Biochemist: The target is the prolyl isomerase FKBP1A: MGVQVETISSGDGRTFPKRGQTCVVHYTGMLEDGKKFDSSRDRNKPFKFTLGKQEVIRGWEEGVAQMSVGQRAKLIISPDYAYGATGHPGIIPPHATLVFDVELLKLE

The starting binder is a nanobody, numbered sequentially along its chain: QVQLVESGGGLVQPGGRLRLSCAASGFTEKIYAMQWYRQSPGTERELVAAIATESGITDYGDSVKGRFTISRDNAKTTVYLEMNSLKPEDTATYYCSAEVGIRRYWGRGTQVTVSS

The predicted pose of the binder on its target:
Amino acid sequence: MGVQVETISSGDGRTFPKRGQTCVVHYTGMLEDGKKFDSSRDRNKPFKFTLGKQEVIRGWEEGVAQMSVGQRAKLIISPDYAYGATGHPGIIPPHATLVFDVELLKLE
Amino acid sequence: QVQLVESGGGLVQPGGRLRLSCAASGFTEKIYAMQWYRQSPGTERELVAAIATESGITDYGDSVKGRFTISRDNAKTTVYLEMNSLKPEDTATYYCSAEVGIRRYWGRGTQVTVSS
Repeated sequence: MGVQVETISSGDGRTFPKRGQTCVVHYTGMLEDGKKFDSSRDRNKPFKFTLGKQEVIRGWEEGVAQMSVGQRAKLIISPDYAYGATGHPGIIPPHATLVFDVELLKLE
Repeated sequence: QVQLVESGGGLVQPGGRLRLSCAASGFTEKIYAMQWYRQSPGTERELVAAIATESGITDYGDSVKGRFTISRDNAKTTVYLEMNSLKPEDTATYYCSAEVGIRRYWGRGTQVTVSS
């Protein structure tokens, strides 16, 4: 299934990330039961990555590309688009579906 | 500077074997998993094998299961891919990757060519 994008708050509806652009986001990563495992908001520091460089899990590559600037969305990411069978020991179990609350703050 | 360096690629006849290595250096955060991917021209990179560095849990692509084995050294900073019973369709650039949190890092790749 890959990644499903559910809008929480609309963005501008016209400014979408392109390959090679740096996405500046805030995020909270959760297990399917809602348990948080990571958050840029807790660190009070936005996270940056360059789209199209495969610098993040596939669910983010495809999911954030569908968001416009200012949008906040829930990304529901299947294991094969996240950490698969290996998981993230002690944090994310094998074969886990993940939910990310992502806000696209700006493009650079 | 974070670095992943692949080695061990080359030209081999069908039915042959190769051993690839990937050395990780410069990481200040813990690497939780390392993988081998491969890519032929005109295709997307595909997962070949993965290993969780602490637990040792492995995963393999269907086309290599039973023929390839991923392993790691005691320091958990170098991973290996033992490739047996090689076929022409295994010809590709093989890339090492490492997962640190949400980030994924990539090596530059090493070429494997299986040809008579």

What is the site like?

Structural biologist: The target has a hydrophobic pocket lined by Y27, F47, V56, I57, W60 and F100. It is flanked by loops, one around E55 and another running from A85 to P94, just beyond Y83. Structures and outcomes alike are computed, with each effect coming from a comparison of predicted interfaces. The starting nanobody has no reliable placement.

Biochemist: As a first step, should I expect I102->V with R104->K, in the binder's CDR3, to boost binding?

Structural biologist: Yes, a boost is predicted, and both are kept. A defined complex appears, with V102 against the target's F47, W60 and F100. The backbones of V102 and K104 hydrogen-bond to those of target I57 and E55, respectively. The smaller valine may fit the pocket better, but the mutations aren't tested separately.

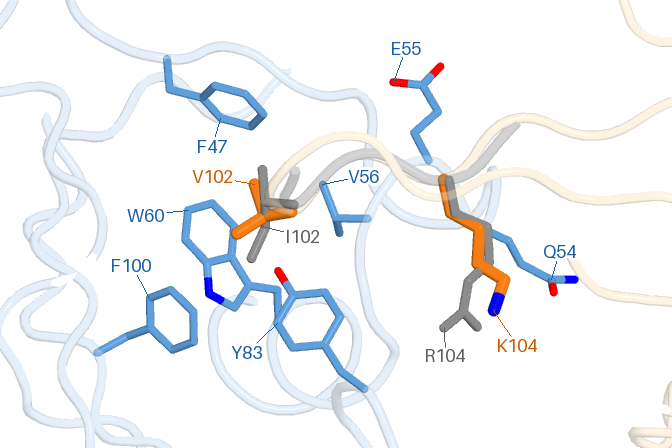
I102->V and R104->K near target F47, E55, W60 and F100, with old side chains gray, new ones orange and target residues blue. Each close-up shows one of several predicted models, with close polar atoms joined by dashes; the text follows the consensus of the predictions, so the two can differ.

Biochemist: Is the variant with I51->W in CDR2 and G101->Y in CDR3 a stronger binder?

Structural biologist: No, it's predicted to be weaker, and its placement becomes uncertain. In the running best, I51 grazes target T86 and the G101 backbone hydrogen-bonds to target Y83. Either new aromatic side chain could be too bulky.

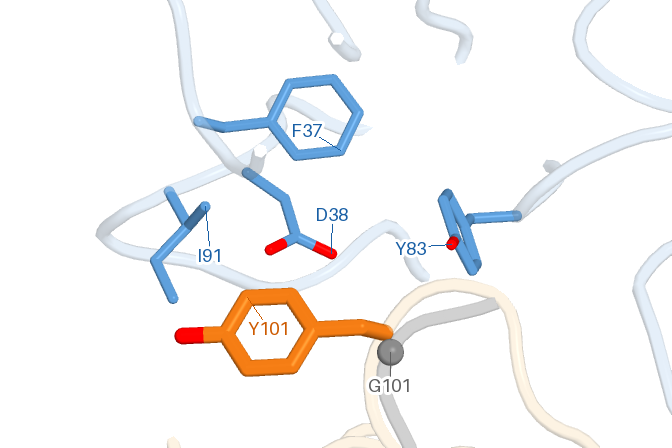
G101->Y near target F37, D38 and Y83.

Biochemist: Does A50->N with D59->Y, both in CDR2, lose or gain affinity?

Structural biologist: It loses predicted affinity, with no dependable binding mode. A50 skims target T86 and D59 rests against target A85. Larger residues may crowd that loop, though such modest contacts don't settle the cause.

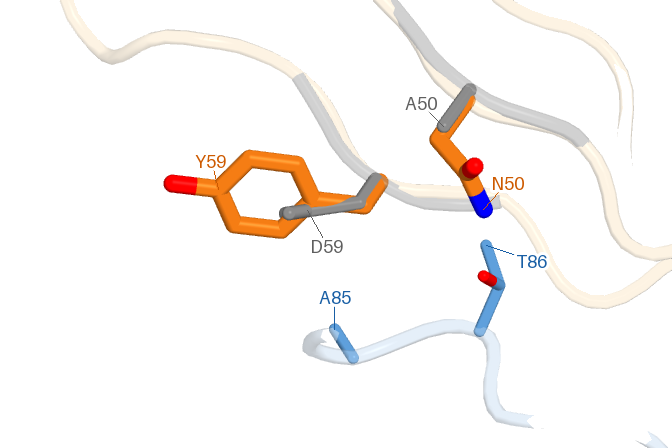
D59->Y and A50->N laid onto the earlier design's pose, near target A85 and T86.

Biochemist: What's your verdict on Y32->N in CDR1 with R103->D in CDR3: help, hindrance or neither?

Structural biologist: A major hindrance in the model, which can no longer place the binder. Y32 lies against target Y83 and H88, while R103 covers target F47 and hydrogen-bonds to the K48 backbone. The mutations remove an aromatic surface and put a negative charge near target E55, and either could matter.

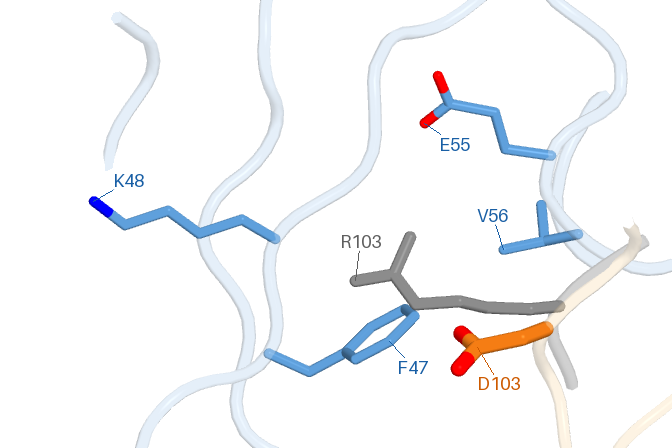
R103->D near target F47, K48 and E55.

Biochemist: Hypothetically, would Y32->N with G101->L make binding worse or better?

Structural biologist: Worse, by prediction, with no settled orientation. Asparagine probably can't replace the tyrosine ring against target Y83 and H88, and leucine may crowd the spot where the glycine backbone meets Y83.

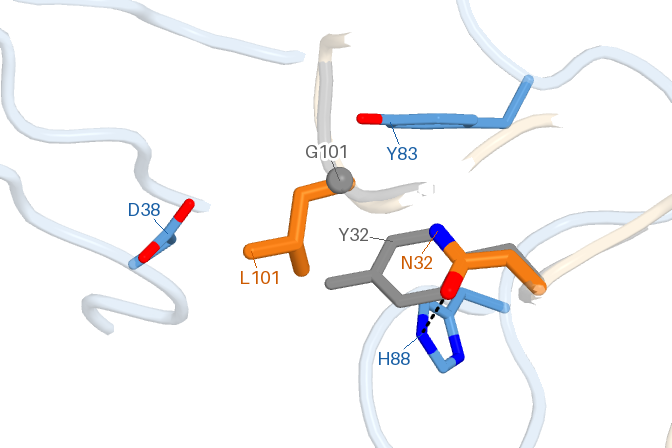
Y32->N and G101->L near target D38, Y83 and H88.

Biochemist: Can A52->N in CDR2 with V102->Y out-bind the running best?

Structural biologist: No, it's predicted to fall far short, and the complex becomes ill-defined. A52 sits against target P89, and V102 occupies the pocket. Tyrosine may be too large to fit there while preserving the backbone bond to target I57.

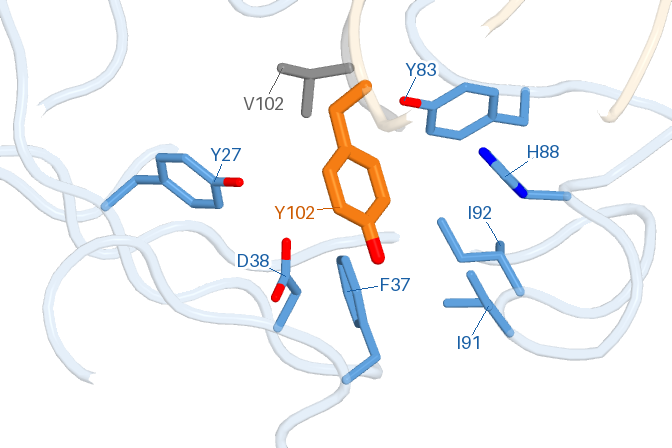
V102->Y near target Y27, F37, D38 and Y83.

Biochemist: Should I expect a boost from E99->Y with K104->P, both in CDR3?

Structural biologist: No, expect a steep decline and no reliable placement. E99 leans on target Y83, where a ring may not fit. Proline lacks an amide hydrogen and restricts the chain, so it could disrupt the backbone pairing of K104 with target E55.

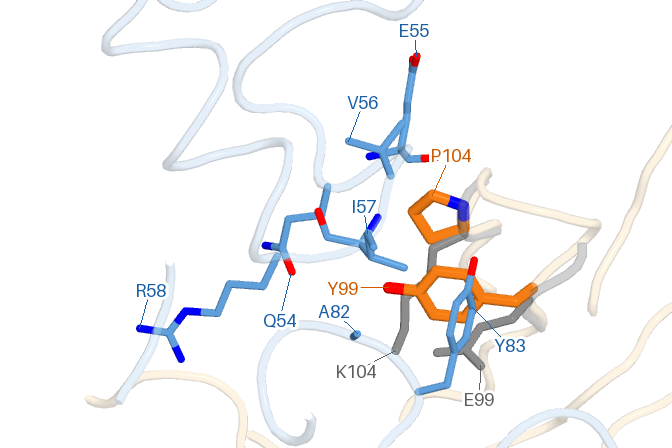
E99->Y and K104->P laid onto the earlier design's pose, near target E55, V56 and Y83.

Biochemist: Is the V102->S, R103->L variant stronger?

Structural biologist: No, it's modelled as much weaker, without a clear binding mode. Serine is small and polar, probably a poor partner for target F47, W60 and F100. Leucine stays greasy but can't make arginine's side-chain hydrogen bond to the target's K48 backbone.

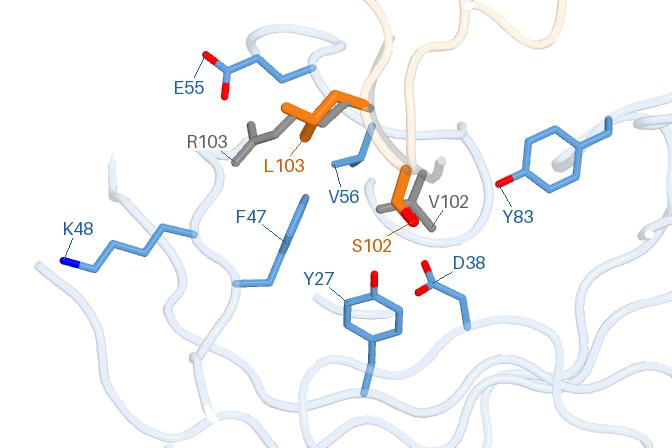
V102->S and R103->L laid onto the earlier design's pose, near target F47, K48 and V56.

Biochemist: Does A52->H with R103->N gain or lose affinity?

Structural biologist: It loses a great deal in the prediction, and the orientation is unresolved. Histidine may be cramped where alanine meets target P89. Asparagine can donate hydrogen bonds, but probably lacks arginine's reach across target F47 to K48.

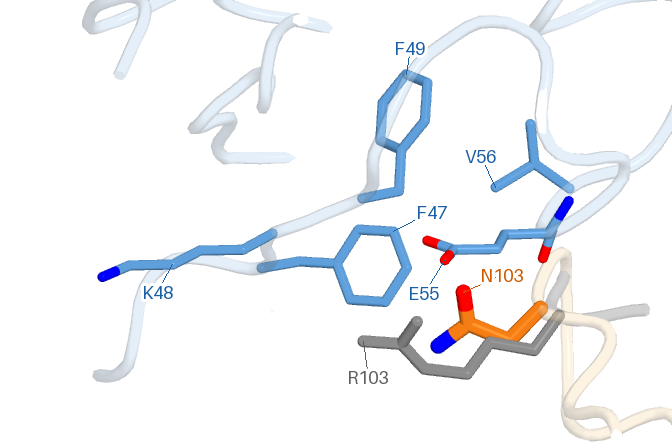
R103->N near target F47, K48 and E55.

Biochemist: And your verdict on A52->R with I57->E, both in CDR2?

Structural biologist: A large predicted hindrance, leaving no trustworthy complex. The binder's I57 only brushes target A85, T86 and P94, so there is little contact to lose. I suspect the long arginine in place of alanine against target P89, though the new negative charge could contribute.

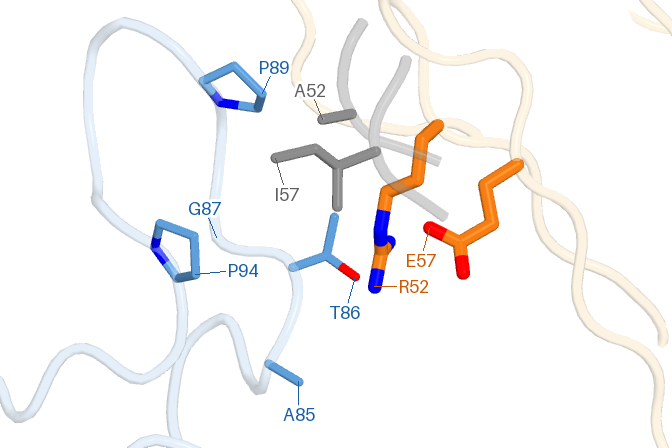
A52->R and I57->E near target A85, T86, P89 and P94.

Biochemist: Would K104->A alone make binding worse or better?

Structural biologist: Much worse, the model says, and it can't position the binder. K104 bonds to target E55 through its backbone, which alanine could also do, so that contact doesn't explain the result. Lysine's length or its charge near E55 may matter.

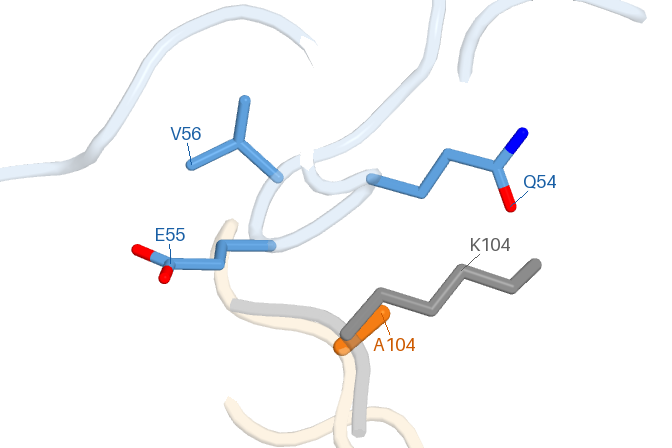
K104->A near target Q54, E55 and V56.

Biochemist: Can A33->Q in CDR1 with A52->S out-bind the running best?

Structural biologist: Yes, it's predicted to, and both carry forward. A33 hardly reaches target T86, whereas glutamine hydrogen-bonds to T86 and to the backbone of target Y83 and G87. S52 trades alanine's firmer contact with target P89 for light contact along T86 to P89. The binder's Y32 also gains a backbone hydrogen bond to target H88, and K104 settles against target V56. Glutamine's amide seems well matched to this loop's polar backbone, though serine's share is unknown.

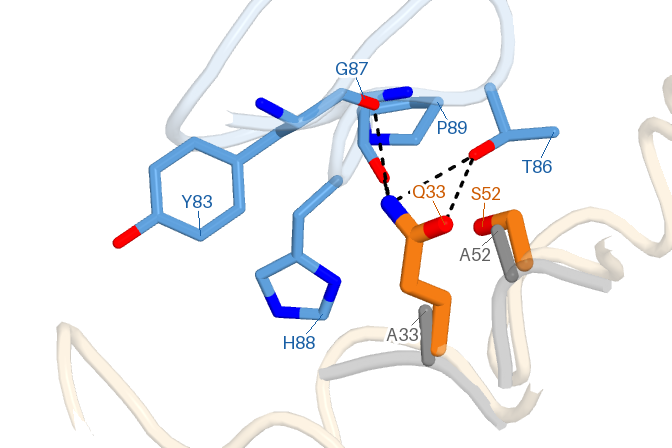
A33->Q and A52->S near target Y83, T86, G87 and P89.

Biochemist: Should I expect G101->P to boost binding?

Structural biologist: No, expect a sharp drop and an uncertain placement. Glycine's backbone hydrogen-bonds to target Y83. Proline's ring removes the amide hydrogen and stiffens CDR3, probably disturbing the geometry right beside the pocket residue V102.

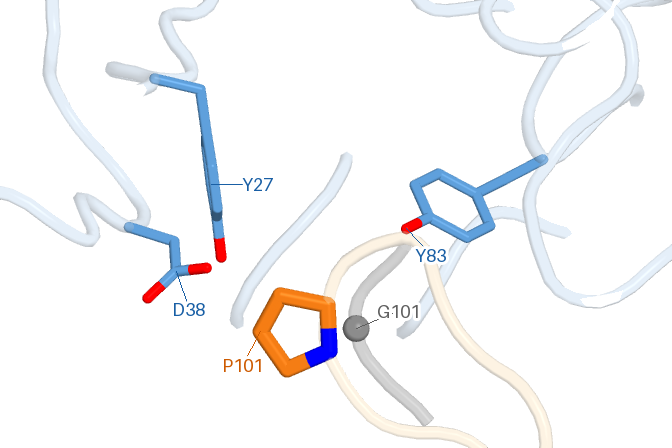
G101->P near target Y27, D38 and Y83.

Biochemist: Is the variant with I57->R and E99->T a stronger binder?

Structural biologist: Yes, stronger in the prediction, so it becomes the running best. The binder's I57 by now rests on target T86. Arginine keeps that contact, extends to P94 and hydrogen-bonds to the A85 backbone, plausibly thanks to its length and polar tip. T99 meets target Y83 as glutamate did, while Y32 loses its backbone bond to target H88. Either mutation could supply the gain.

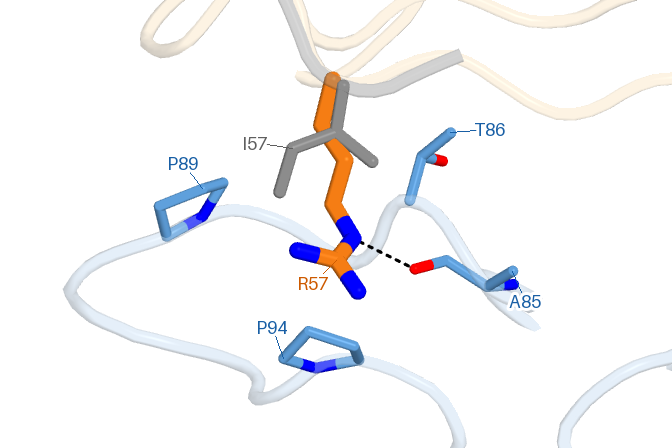
I57->R near target A85, T86 and P94.

Biochemist: Does S52->R with E54->M, in CDR2, lose or gain affinity?

Structural biologist: It loses heavily, as modelled, with no stable orientation. S52 lightly touches target T86 and P89, and E54 grazes target H88. Every variant with something larger than serine at 52 has fared badly, suggesting limited room, although each carries a second mutation.

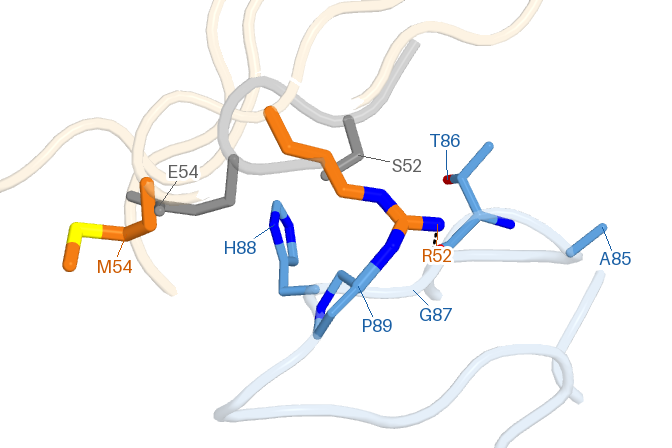
S52->R and E54->M near target T86, H88 and P89.

Biochemist: Is Q33->N with R57->E a help, a hindrance or neither?

Structural biologist: A predicted hindrance. The shorter asparagine keeps the hydrogen bond to the target's G87 backbone but loses those to Y83 and T86. Glutamate at 57 gives up the bond to target A85 and only skims A85, T86 and P94. Both seem to loosen the hold on this loop.

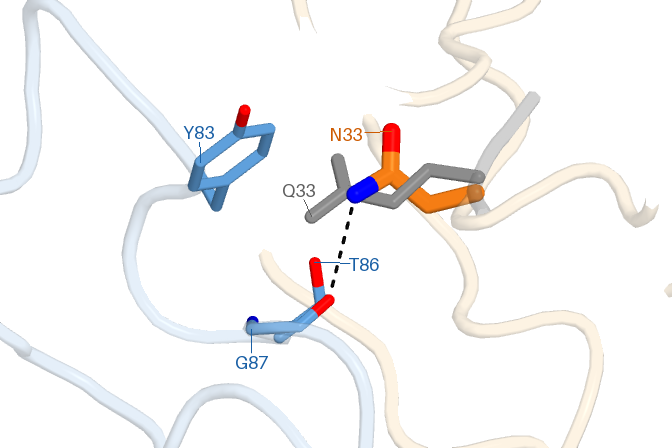
Q33->N near target Y83, T86 and G87.

Biochemist: Would S55->F, in CDR2, make binding worse or better?

Structural biologist: Better, by prediction, and it's kept. Serine already touches target P89, but phenylalanine offers a broad aromatic face, which generally suits a proline ring. The binder's S52 now also sits against P89, and Y32 reaches target I92. As a lone mutation, this one earns the credit, perhaps by seating the target loop more snugly.

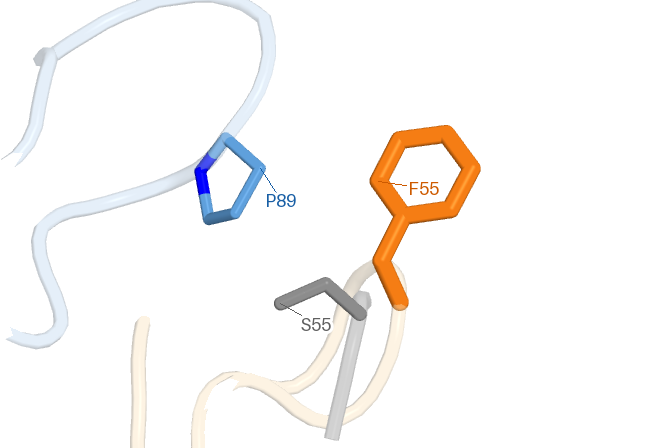
S55->F beside target P89.

Biochemist: Can R57->Q with G101->S out-bind the running best?

Structural biologist: No, the prediction is roughly a tie, so neither is adopted. Glutamine keeps arginine's contact with target T86 but loses P94, and the binder's E54 comes off target P89. Serine preserves the backbone bond to target Y83 and adds a hydrogen bond to target D38. Gains and losses may cancel, and 101 appears to accept a small polar side chain.

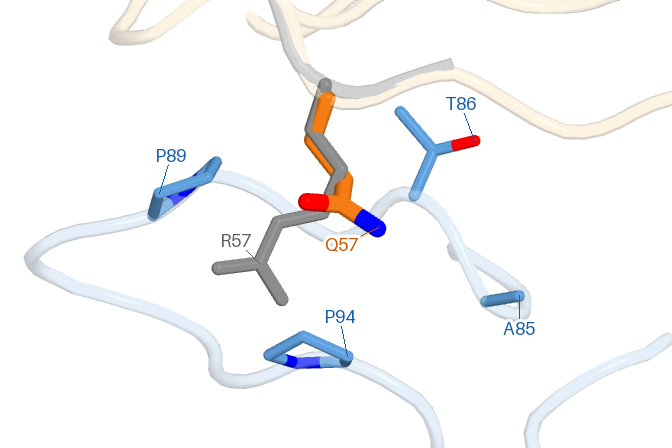
R57->Q near target A85, T86 and P94.

Biochemist: Should I expect a boost from I31->T with Y32->E, in CDR1?

Structural biologist: No, expect a decline. I31 grazes target H88, while threonine makes no lasting contact. E32 still lies against target Y83 and H88 and even hydrogen-bonds to Y83, but loses I92. The binder's Q33 gains packing against Y83, while K30 leaves H88. The new polar contact apparently doesn't repay the lost hydrophobic surface.

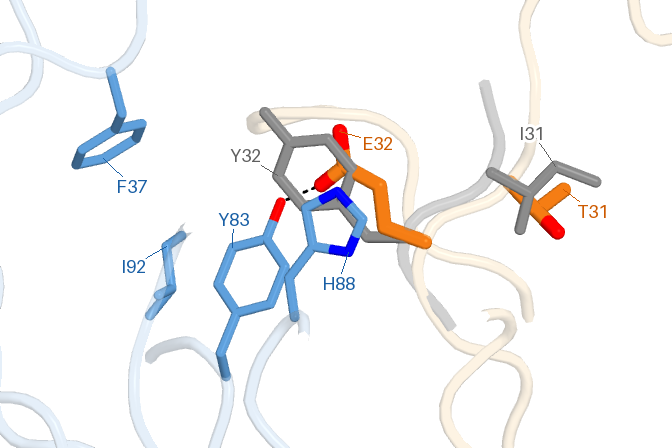
Y32->E and I31->T near target Y83, H88 and I92.

Biochemist: Which design is best overall?

Structural biologist: The one carrying A33->Q, A52->S, S55->F, I57->R, E99->T, I102->V and R104->K. Its predicted binding is far better than the start's, with a confidently modelled interface. Its sequence is: QVQLVESGGGLVQPGGRLRLSCAASGFTEKIYQMQWYRQSPGTERELVAAISTEFGRTDYGDSVKGRFTISRDNAKTTVYLEMNSLKPEDTATYYCSATVGVRKYWGRGTQVTVSS

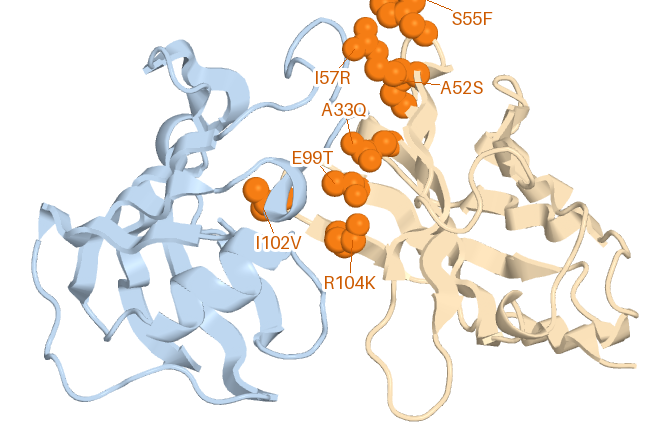
The whole final complex, with the target pale blue, the binder pale orange and side chains that differ from the start as orange spheres.

Biochemist: So what does this target want from a binder?

Structural biologist: The predictions favor a compact hydrophobic residue in the pocket, with backbone pairing beside it. Binder V102 provides both, against target F47, I57, W60 and F100. Its neighbors should be glycine or perhaps serine at 101, and long, positive residues after it. R103 spans target F47 and K48 and forms a salt bridge with E55, while K104 pairs with the E55 backbone and rests on V56. Framework W106 adds contact with target Q54.

Along the target's Y83 to P94 stretch, they favor an aromatic at binder position 32 against Y83, H88 and I92, and glutamine at 33 to reach the backbone. A small residue at 52 and phenylalanine at 55 suit target P89, and arginine at 57 covers T86 and P94.

They disfavor proline at 101 and alanine at 104, each tested alone. On the weaker evidence of paired mutations, avoid bulk at 52 and 101, tyrosine or serine at 102, shorter residues at 103, proline at 104, glutamate at 57 and losing the ring at 32. Whether any of these designs really binds remains unknown.